# Side-chain choices in a nanobody against a Fretibacterium toxin

The target is a Fretibacterium protein described as the cytotoxic translational repressor of a toxin-antitoxin stability system; the sequence here may be one domain of it.

Target sequence: MMWTVTVMPTAEKQLARIPNPDKGRILAAIVALEDGIEGRDVRPLAGGRDYRLRVGKWRVLMDVDDENLAIYINRVGPRGDVYK

The site combines a strand, Thr4 to Val7, with a helical surface bearing the nonpolar Leu27, Ala28, Ile30 and Val31. It also includes two acidic residues, Glu12 and Glu34.

Starting nanobody: QVQLVESGGGLVQAGGSLKVSCAASGRTDSLVIMAWFRQAPGKEREFVSGIVRQVYPIYADSVKGRFTISRDNTKNTVSLQMDSLKPEDTAVYYCAATSSNTISTRRTSNYDYWGQGTQVTVSS

Computed backbone of the complex, before any changes:
């Protein structure tokens, strides 16, 4: 079962600023979401269908739409900043 | 607005190596994913390898460890180094690219631009 994964404009800008090798690790985790979120380091956030994916010290905030099998990557950042 | 031209195909013996290259021209700064697909006679195009955001390589399971995708920033070229070639790697290899921010790497429908293909033949 394949999911579409869309990196939203804010997340794209945030990713662009992250140096390798961390950028590569984050992209690997995002691409893996094509197979869905099960078995991954993902937690729901309070109040909706928002989720957080952990990649080392980085956090990926995403909106998971089960009905359409779509994941939207909204923000990428270090643990202390990404929720702002 | 983007044109893709493949090169480097040819005939090689099993166990050998070959490098195929894809030169992109036009509005290439908007490209998000560049990928290689291949098509053997009587089969559908299948994903081989791709590079996401010019940084992250992806490989089909059947080629992992044997194929290496790379990007040459100075020539706007994406190359696929194919080592330990097998007869089942025989196919027309197509370069594909998309400016979509959607990551659906293995689906041909995700790709907006396609090259004409280059033949790779692996003899036993």
């Amino acid at each position: 079962m394949m999911w579409t994964v869309t990196v939203m404009p804010t997340a794209e800008k945030q990713l662009a600023r992250i140096p390798n090798p961390d950028k590569g690790r984050i992209l690997a985790a995002i691409v893996a979401l094509e197979d869905g979120i099960e078995g991954r380091d993902v937690r729901p956030l309070a109040g909706g269908r928002d989720y957080r994916l952990r990649v080392g010290k980085w956090r990926v905030l995403m909106d998971v739409d089960d009905e359409n099998l779509a994941i939207y990557i909204n923000r990428v950042g270090p643990r202390g900043d990404v929720y702002k | 607005q983007v044109q893709l031209v493949e090169s480097g195909g040819g005939l090689v013996q099993a166990g050998g190596s070959l490098k195929v290259s894809c030169a992109a021209s036009g509005r290439t700064d908007s490209l998000v994913i560049m990928a290689w697909f291949r098509q053997a006679p009587g089969k559908e195009r299948e994903f081989v390898s791709g590079i996401v955001r010019q940084v992250y390589p992806i490989y089909a399971d059947s080629v992992k460890g044997r194929f290496t995708i790379s990007r040459d920033n100075t020539k706007n070229t994406v190359s696929l180094q194919m080592d330990s070639l097998k007869p089942e790697d025989t196919a027309v290899y197509y370069c594909a690219a998309t400016s979509s921010n959607t990551i659906s790497t293995r689906r041909t429908s995700n790709y907006d631009y396609w090259g004409q293909g280059t033949q790779v033949t692996v003899s036993s």

The nanobody meets this site with its CDR2 and CDR3 loops. Numbering is sequential along each chain and follows no antibody scheme. All structures and binding changes here are computed predictions, not laboratory observations. Every substitution is in the binder, and each mutant is made from and compared with the working design, the best so far.

## Mutant 1

Q: What happens when CDR3 takes Ser104 to Thr and Thr105 to Arg?

A: Predicted affinity falls sharply, and the starting design stays. Ser104 only grazes target Glu34, but Thr105 packs against it and hydrogen-bonds through both backbone and side chain. Arginine might seem a natural partner for that acid, yet the mutant cannot be placed reliably on the target.

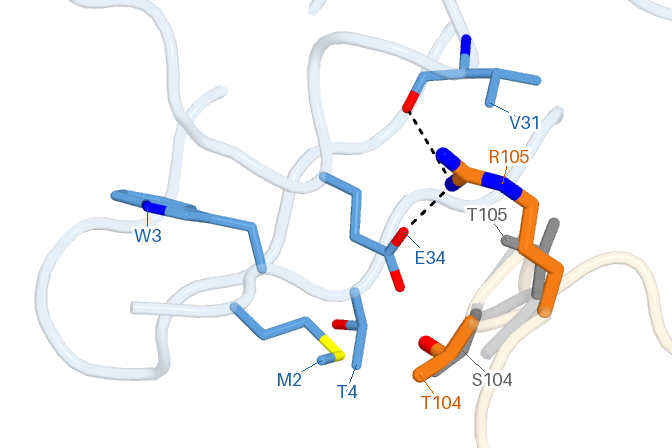
Ser104 to Thr and Thr105 to Arg, with old side chains gray, new ones orange, and target residues including Thr4 and Glu34 blue. Each close-up shows one of several predicted models, with close polar atoms joined by dashes; the description keeps to bonds found in a majority of the models.

## Mutant 2

Q: How do Ser104 to Arg and Arg107 to Gln, both in CDR3, fare?

A: Predicted affinity is about unchanged, so neither is kept. The longer Arg104 packs against and hydrogen-bonds to target Thr4, and adds a backbone hydrogen bond with target Glu34. Position 107 hardly reaches target Met2 in either form. Extra contacts need not bring a net gain.

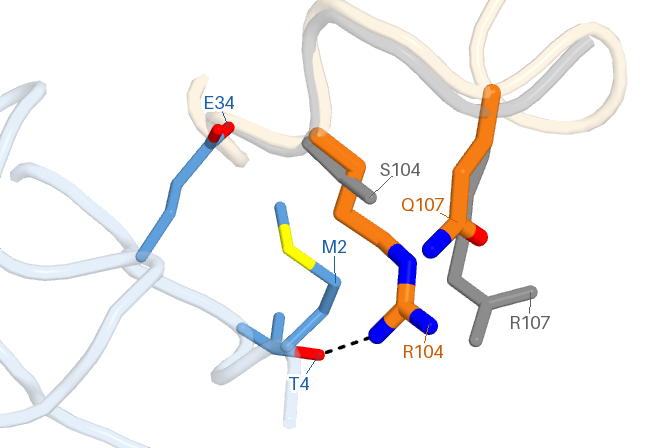
Ser104 to Arg and Arg107 to Gln, with target Met2, Thr4 and Glu34.

## Mutant 3

Q: What follows from Thr102 to Asn and Arg106 to Trp in CDR3?

A: The mutant is predicted to bind much more weakly and is dropped. In the working design, Thr102 rests on target Thr4 and hydrogen-bonds to target Thr6, while Arg106 lies against target Met2. No dependable structure emerges to show whether losing threonine or adding tryptophan's bulk matters more.

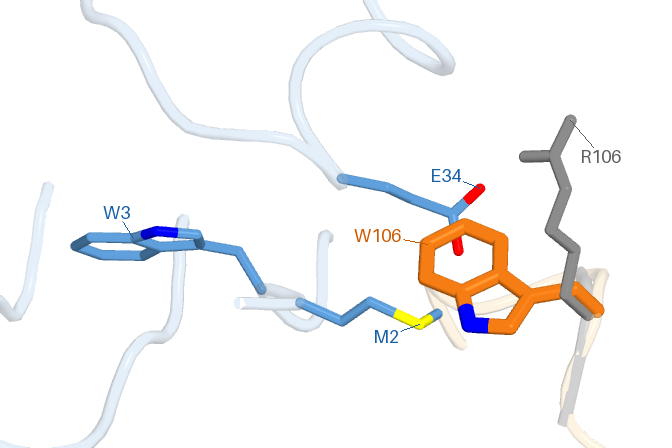
Arg106 to Trp laid onto the earlier design's pose, with target Met2, Trp3 and Glu34.

## Mutant 4

Q: What comes of Tyr56 to Met in CDR2 with Ile103 to Phe in CDR3?

A: Predicted affinity rises, and both enter the working design. Met56 covers target Leu27, Ala28 and Val31, as tyrosine does. Phe103 keeps the backbone hydrogen bond with target Val5 and the contact with Val31, but trades packing against Glu34 for Val7 and Ile30. Binder Asn101 also gains contact with target Val7. The aromatic ring plausibly fills the nonpolar space between strand and helix better, though neither substitution is tested alone.

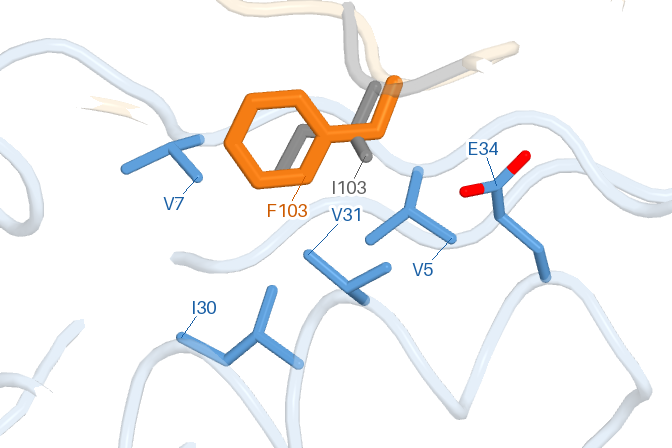
Ile103 to Phe, with target Val5, Val7, Ile30, Val31 and Glu34.

## Mutant 5

Q: What do Asn101 to Tyr and Thr105 to Tyr do in CDR3?

A: They greatly lower predicted affinity and are discarded. Asn101 pairs its backbone with target Val7, and Thr105 hydrogen-bonds to target Glu34. Large rings may crowd these close approaches, but the mutant's placement is too uncertain to tell.

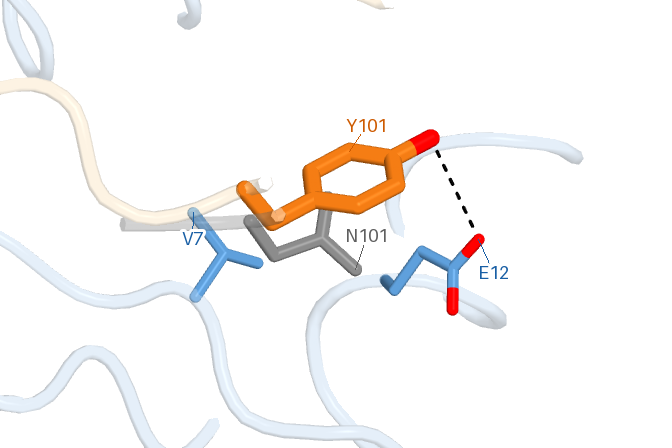
Asn101 to Tyr, with target Val7 and Glu12.

## Mutant 6

Q: How does the design respond to Asn101 to Gly and Arg107 to Tyr?

A: Much weaker binding is predicted, and the working design stands. Glycine removes a side chain beside target Val7 and may loosen the backbone paired with it. Tyrosine replaces an arginine that only brushes target Met2. With no trustworthy model of the complex, the cause stays open.

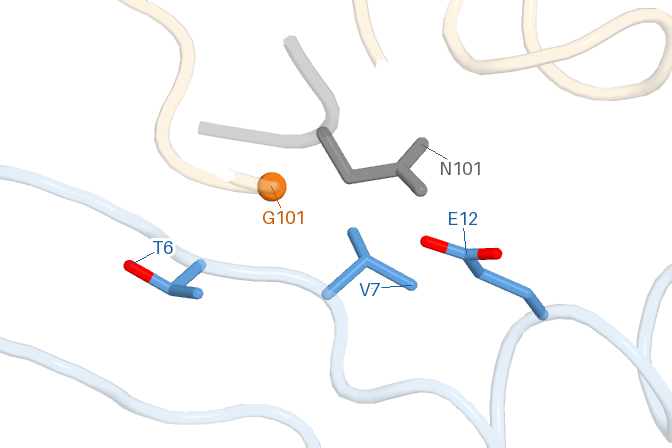
Asn101 to Gly, with target Thr6, Val7 and Glu12.

## Mutant 7

Q: What is the effect of Phe103 to Ile with Thr105 to Lys?

A: Predicted affinity falls steeply, so neither is retained. The pair removes the ring lying against target Val7, Ile30 and Val31 and the hydroxyl beside target Glu34, and no clear binding arrangement results. Since the starting design accommodates Ile103, suspicion leans toward the long lysine, although its effect is not isolated.

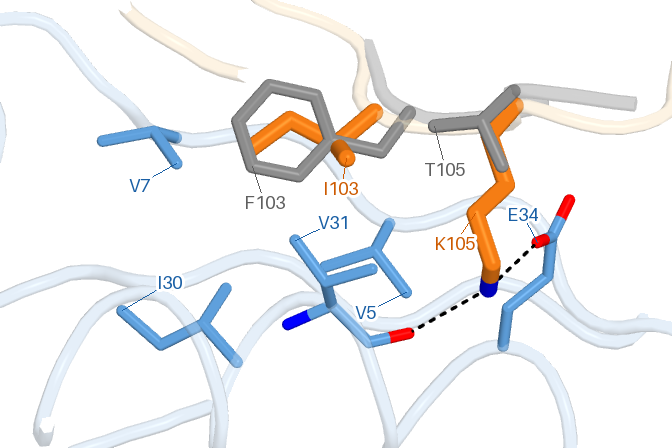
Phe103 to Ile and Thr105 to Lys, with target Val7, Ile30, Val31 and Glu34.

## Mutant 8

Q: What about Val52 to Leu in CDR2 and Phe103 to Leu in CDR3?

A: This pair is predicted to bind far more weakly and is set aside. Val52 lightly touches target Leu27 and Val31, while Phe103 spans strand and helix. Both positions stay nonpolar, which suggests that shape matters too, but the new contacts cannot be assigned reliably.

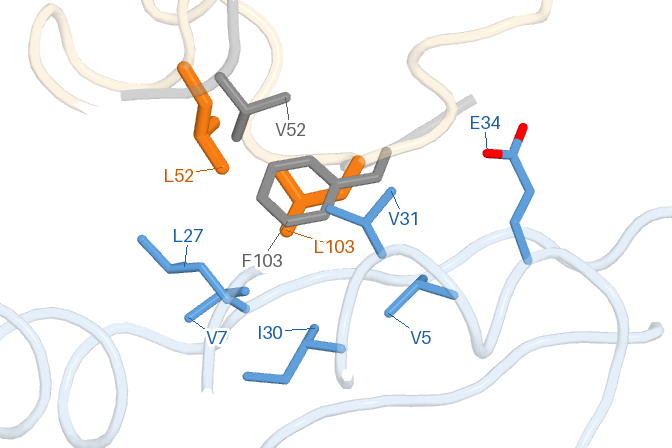
Phe103 to Leu and Val52 to Leu, with target Val7, Leu27, Ile30 and Val31.

## Mutant 9

Q: What does Arg53 to Tyr in CDR2 do on its own?

A: The mutant is predicted to bind more tightly and becomes the working design. Arginine forms a salt bridge with target Glu12 and leans on target Leu27. Tyrosine hydrogen-bonds to Glu12 and packs against both, while binder Asn101 loses its packing with target Val7. A ring tipped with a hydroxyl appears to suit this partly nonpolar, partly acidic spot better than a flexible charged chain.

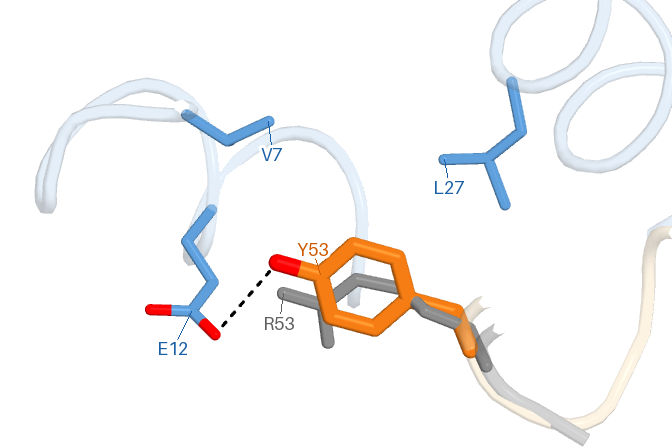
Arg53 to Tyr, with target Val7, Glu12 and Leu27.

## Mutant 10

Q: How do Phe103 to Gln and Ser104 to Lys change things?

A: Predicted affinity falls a long way, and both are dropped. Phe103 now contacts target Val5, Val7, Ile30 and Val31, whereas Ser104 skims target Thr4 and Glu34. A polar amide probably suits that nonpolar cluster poorly, though lysine may contribute and the modelled complex is unreliable.

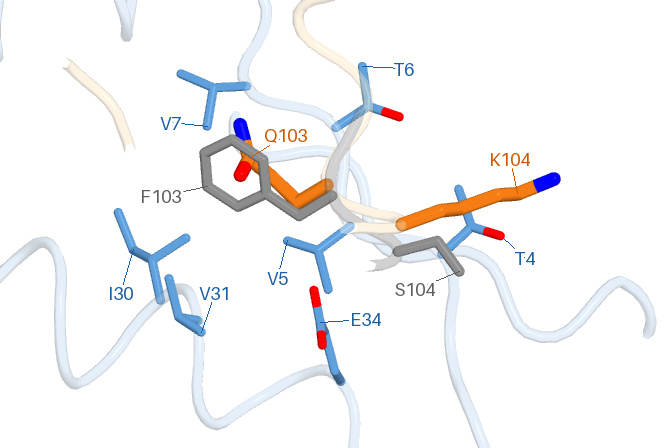
Phe103 to Gln and Ser104 to Lys, with target Thr4, Val5, Val7, Ile30, Val31 and Glu34.

## Mutant 11

Q: What results from Val52 to Ile with Ser104 to Gly?

A: Binding is predicted to be far weaker, leaving the working design unchanged. Ile52 still meets target Val31, and Gly104 grazes only target Glu34. Elsewhere, binder Thr102, Phe103 and Arg107 gain contacts with target Thr4, Glu34 and Met2 respectively, but binder Tyr53 loses its hydrogen bond to target Glu12. Added bulk at 52 or flexibility at 104 may shift the loops at that bond's expense.

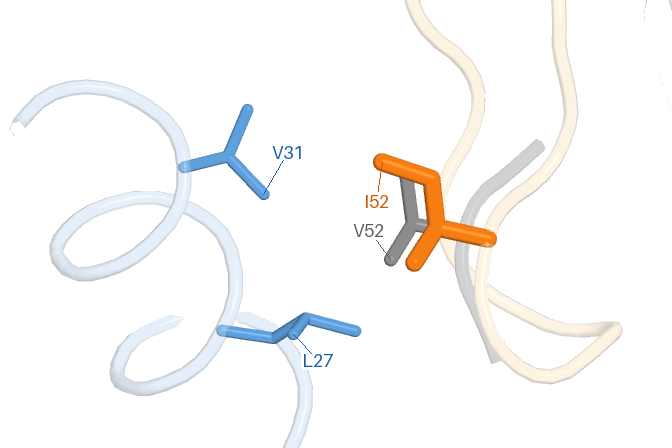
Val52 to Ile, with target Leu27 and Val31.

## Mutant 12

Q: Where do Tyr53 to Met and Thr105 to Asn lead?

A: Predicted affinity falls markedly, and neither is kept. Met53 packs against target Val7 and Leu27 but has no hydroxyl for Glu12. Asn105 reproduces threonine's contacts with target Glu34, so the lost Glu12 interaction is the likelier explanation, though the pair cannot settle it.

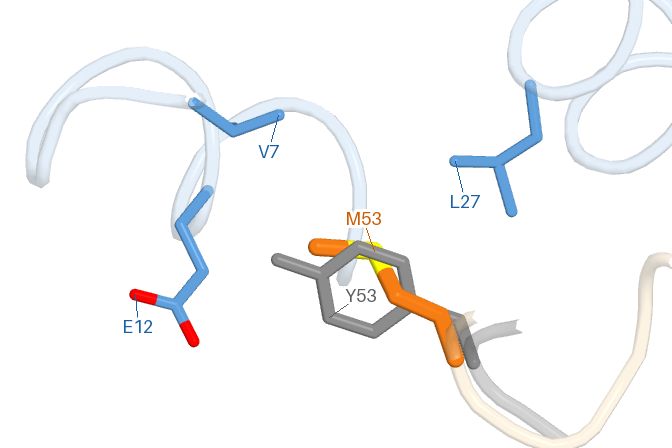
Tyr53 to Met, with target Val7, Glu12 and Leu27.

## Mutant 13

Q: What happens with Asn101 to Ile alone?

A: The mutant is predicted to bind much more weakly, so asparagine stays. In the current working design, Asn101 hydrogen-bonds to target Glu12. Isoleucine preserves the backbone pairing with target Val7 and adds packing against target Thr6, but gives up the Glu12 bond. This position seems to favor a side chain that can hydrogen-bond.

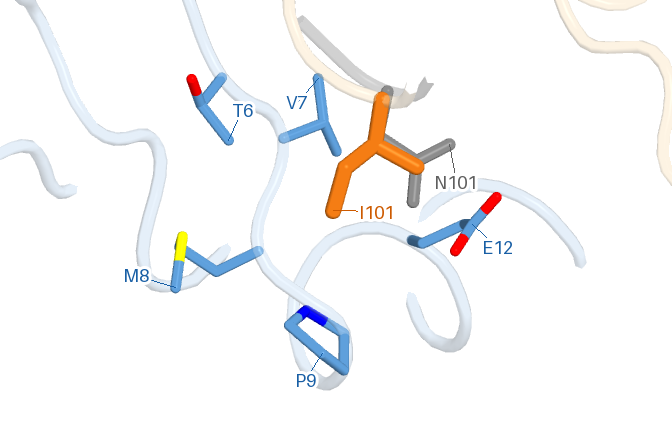
Asn101 to Ile, with target Thr6, Val7, Met8, Pro9 and Glu12.

## Mutant 14

Q: How does Ile58 to Leu in CDR2 combine with Ser104 to Arg in CDR3?

A: Tighter binding is predicted, and both are carried forward. Leu58 keeps isoleucine's contact with target Val31, while Arg104 lies against target Thr4, which serine scarcely reaches. Arg104 brings no net gain alongside Gln107 in mutant 2, so the benefit may come from leucine's shape or from arginine in its new surroundings.

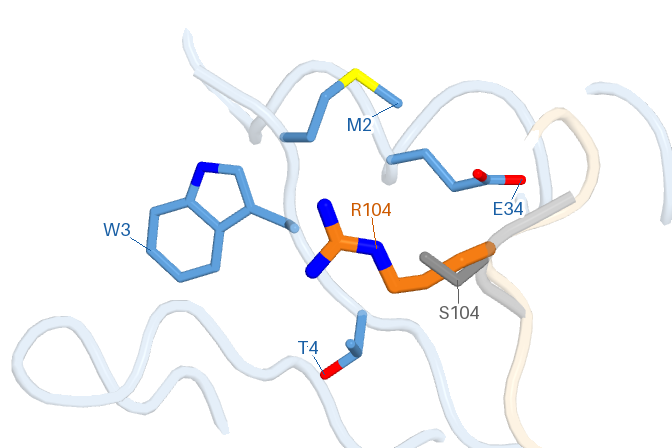
Ser104 to Arg, with target Met2, Trp3, Thr4 and Glu34.

## Mutant 15

Q: What do Tyr53 to His and Thr102 to Leu bring?

A: Predicted affinity falls heavily, and the pair is discarded. The shorter His53 retains target Leu27 but loses Glu12. Leu102 exchanges a hydrogen bond to target Thr6 for packing against Thr4, and binder Asn101 regains packing with target Val7. The added packing apparently cannot make up for the lost polar interactions.

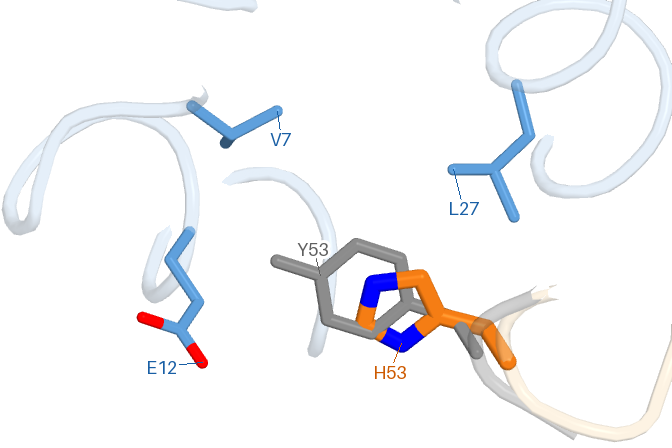
Tyr53 to His, with target Val7, Glu12 and Leu27.

## Mutant 16

Q: What is the outcome of Phe103 to Tyr and Thr105 to Asp?

A: Far weaker binding is predicted, and the working design remains. Tyrosine adds a hydroxyl to a ring seated among nonpolar target residues, and aspartate puts a negative charge where threonine bonds to target Glu34. Either could be costly, but no reliable structure is available to distinguish them.

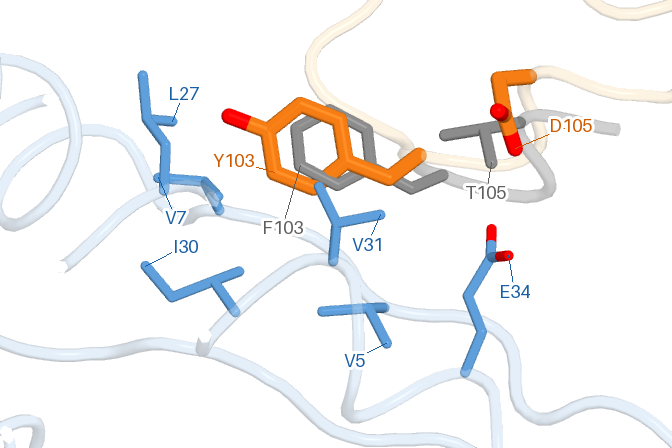
Phe103 to Tyr and Thr105 to Asp, with target Val5, Val7, Ile30, Val31 and Glu34.

## Mutant 17

Q: How do Met34 to Val in CDR1 and Asn101 to Thr in CDR3 fare?

A: Predicted affinity rises, and both are kept. Binder position 34 has no consistent target contact before or after. Thr101 gives up asparagine's bond to target Glu12 but keeps the backbone pairing with target Val7, packs against that residue and adds a hydrogen bond to its backbone. This fits a preference for a small polar side chain, although an indirect effect of Val34 is possible.

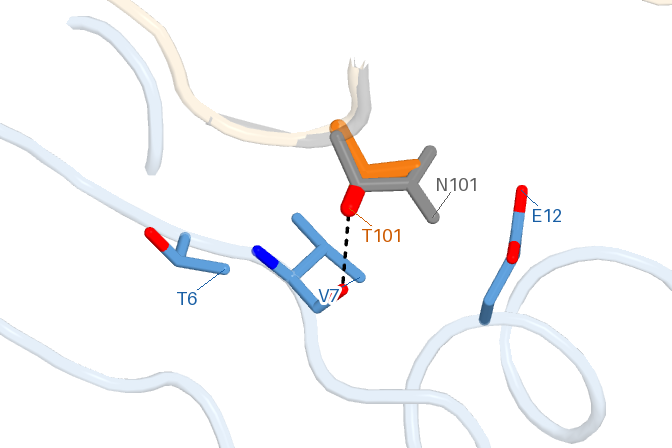
Asn101 to Thr, with target Thr6, Val7 and Glu12.

## The resulting design

Mutant 17 is the best overall. Its interface is modelled with confidence, and it is predicted to bind far more tightly than the start. It carries Met34 to Val, Arg53 to Tyr, Tyr56 to Met, Ile58 to Leu, Asn101 to Thr, Ile103 to Phe and Ser104 to Arg.

Final nanobody: QVQLVESGGGLVQAGGSLKVSCAASGRTDSLVIVAWFRQAPGKEREFVSGIVYQVMPLYADSVKGRFTISRDNTKNTVSLQMDSLKPEDTAVYYCAATSSTTFRTRRTSNYDYWGQGTQVTVSS

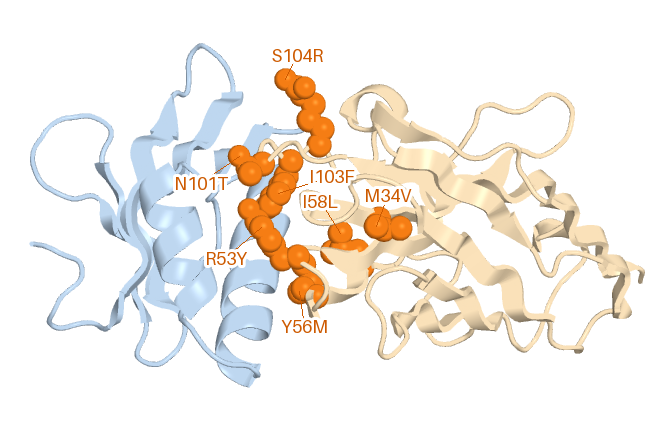
The whole final complex, with the target pale blue, the binder pale orange and side chains that differ from the start as orange spheres.

## What this target wants from a binder

The predictions favor a CDR3 whose backbone pairs with target Val7 and Val5 through positions 101 and 103. Phenylalanine at 103 reaches the nonpolar cluster of target Val7, Ile30 and Val31. Around it, small polar threonines at 101, 102 and 105 hydrogen-bond to the target's Val7 backbone, Thr6 and Glu34 respectively, and arginine at 104 is accommodated against target Thr4.

In CDR2, they favor tyrosine at 53, linking target Glu12 and Leu27, with nonpolar Val52, Met56 and Leu58 covering the helix around target Val31.

The clearest thing to avoid is nonpolar isoleucine at 101. Predicted affinity also falls in every mutant that enlarges Val52, breaks the link from position 53 to target Glu12, or replaces Thr102, Phe103 or Thr105, even with a positive charge at 105 beside target Glu34. Those warnings come from paired substitutions, so each is less certain on its own.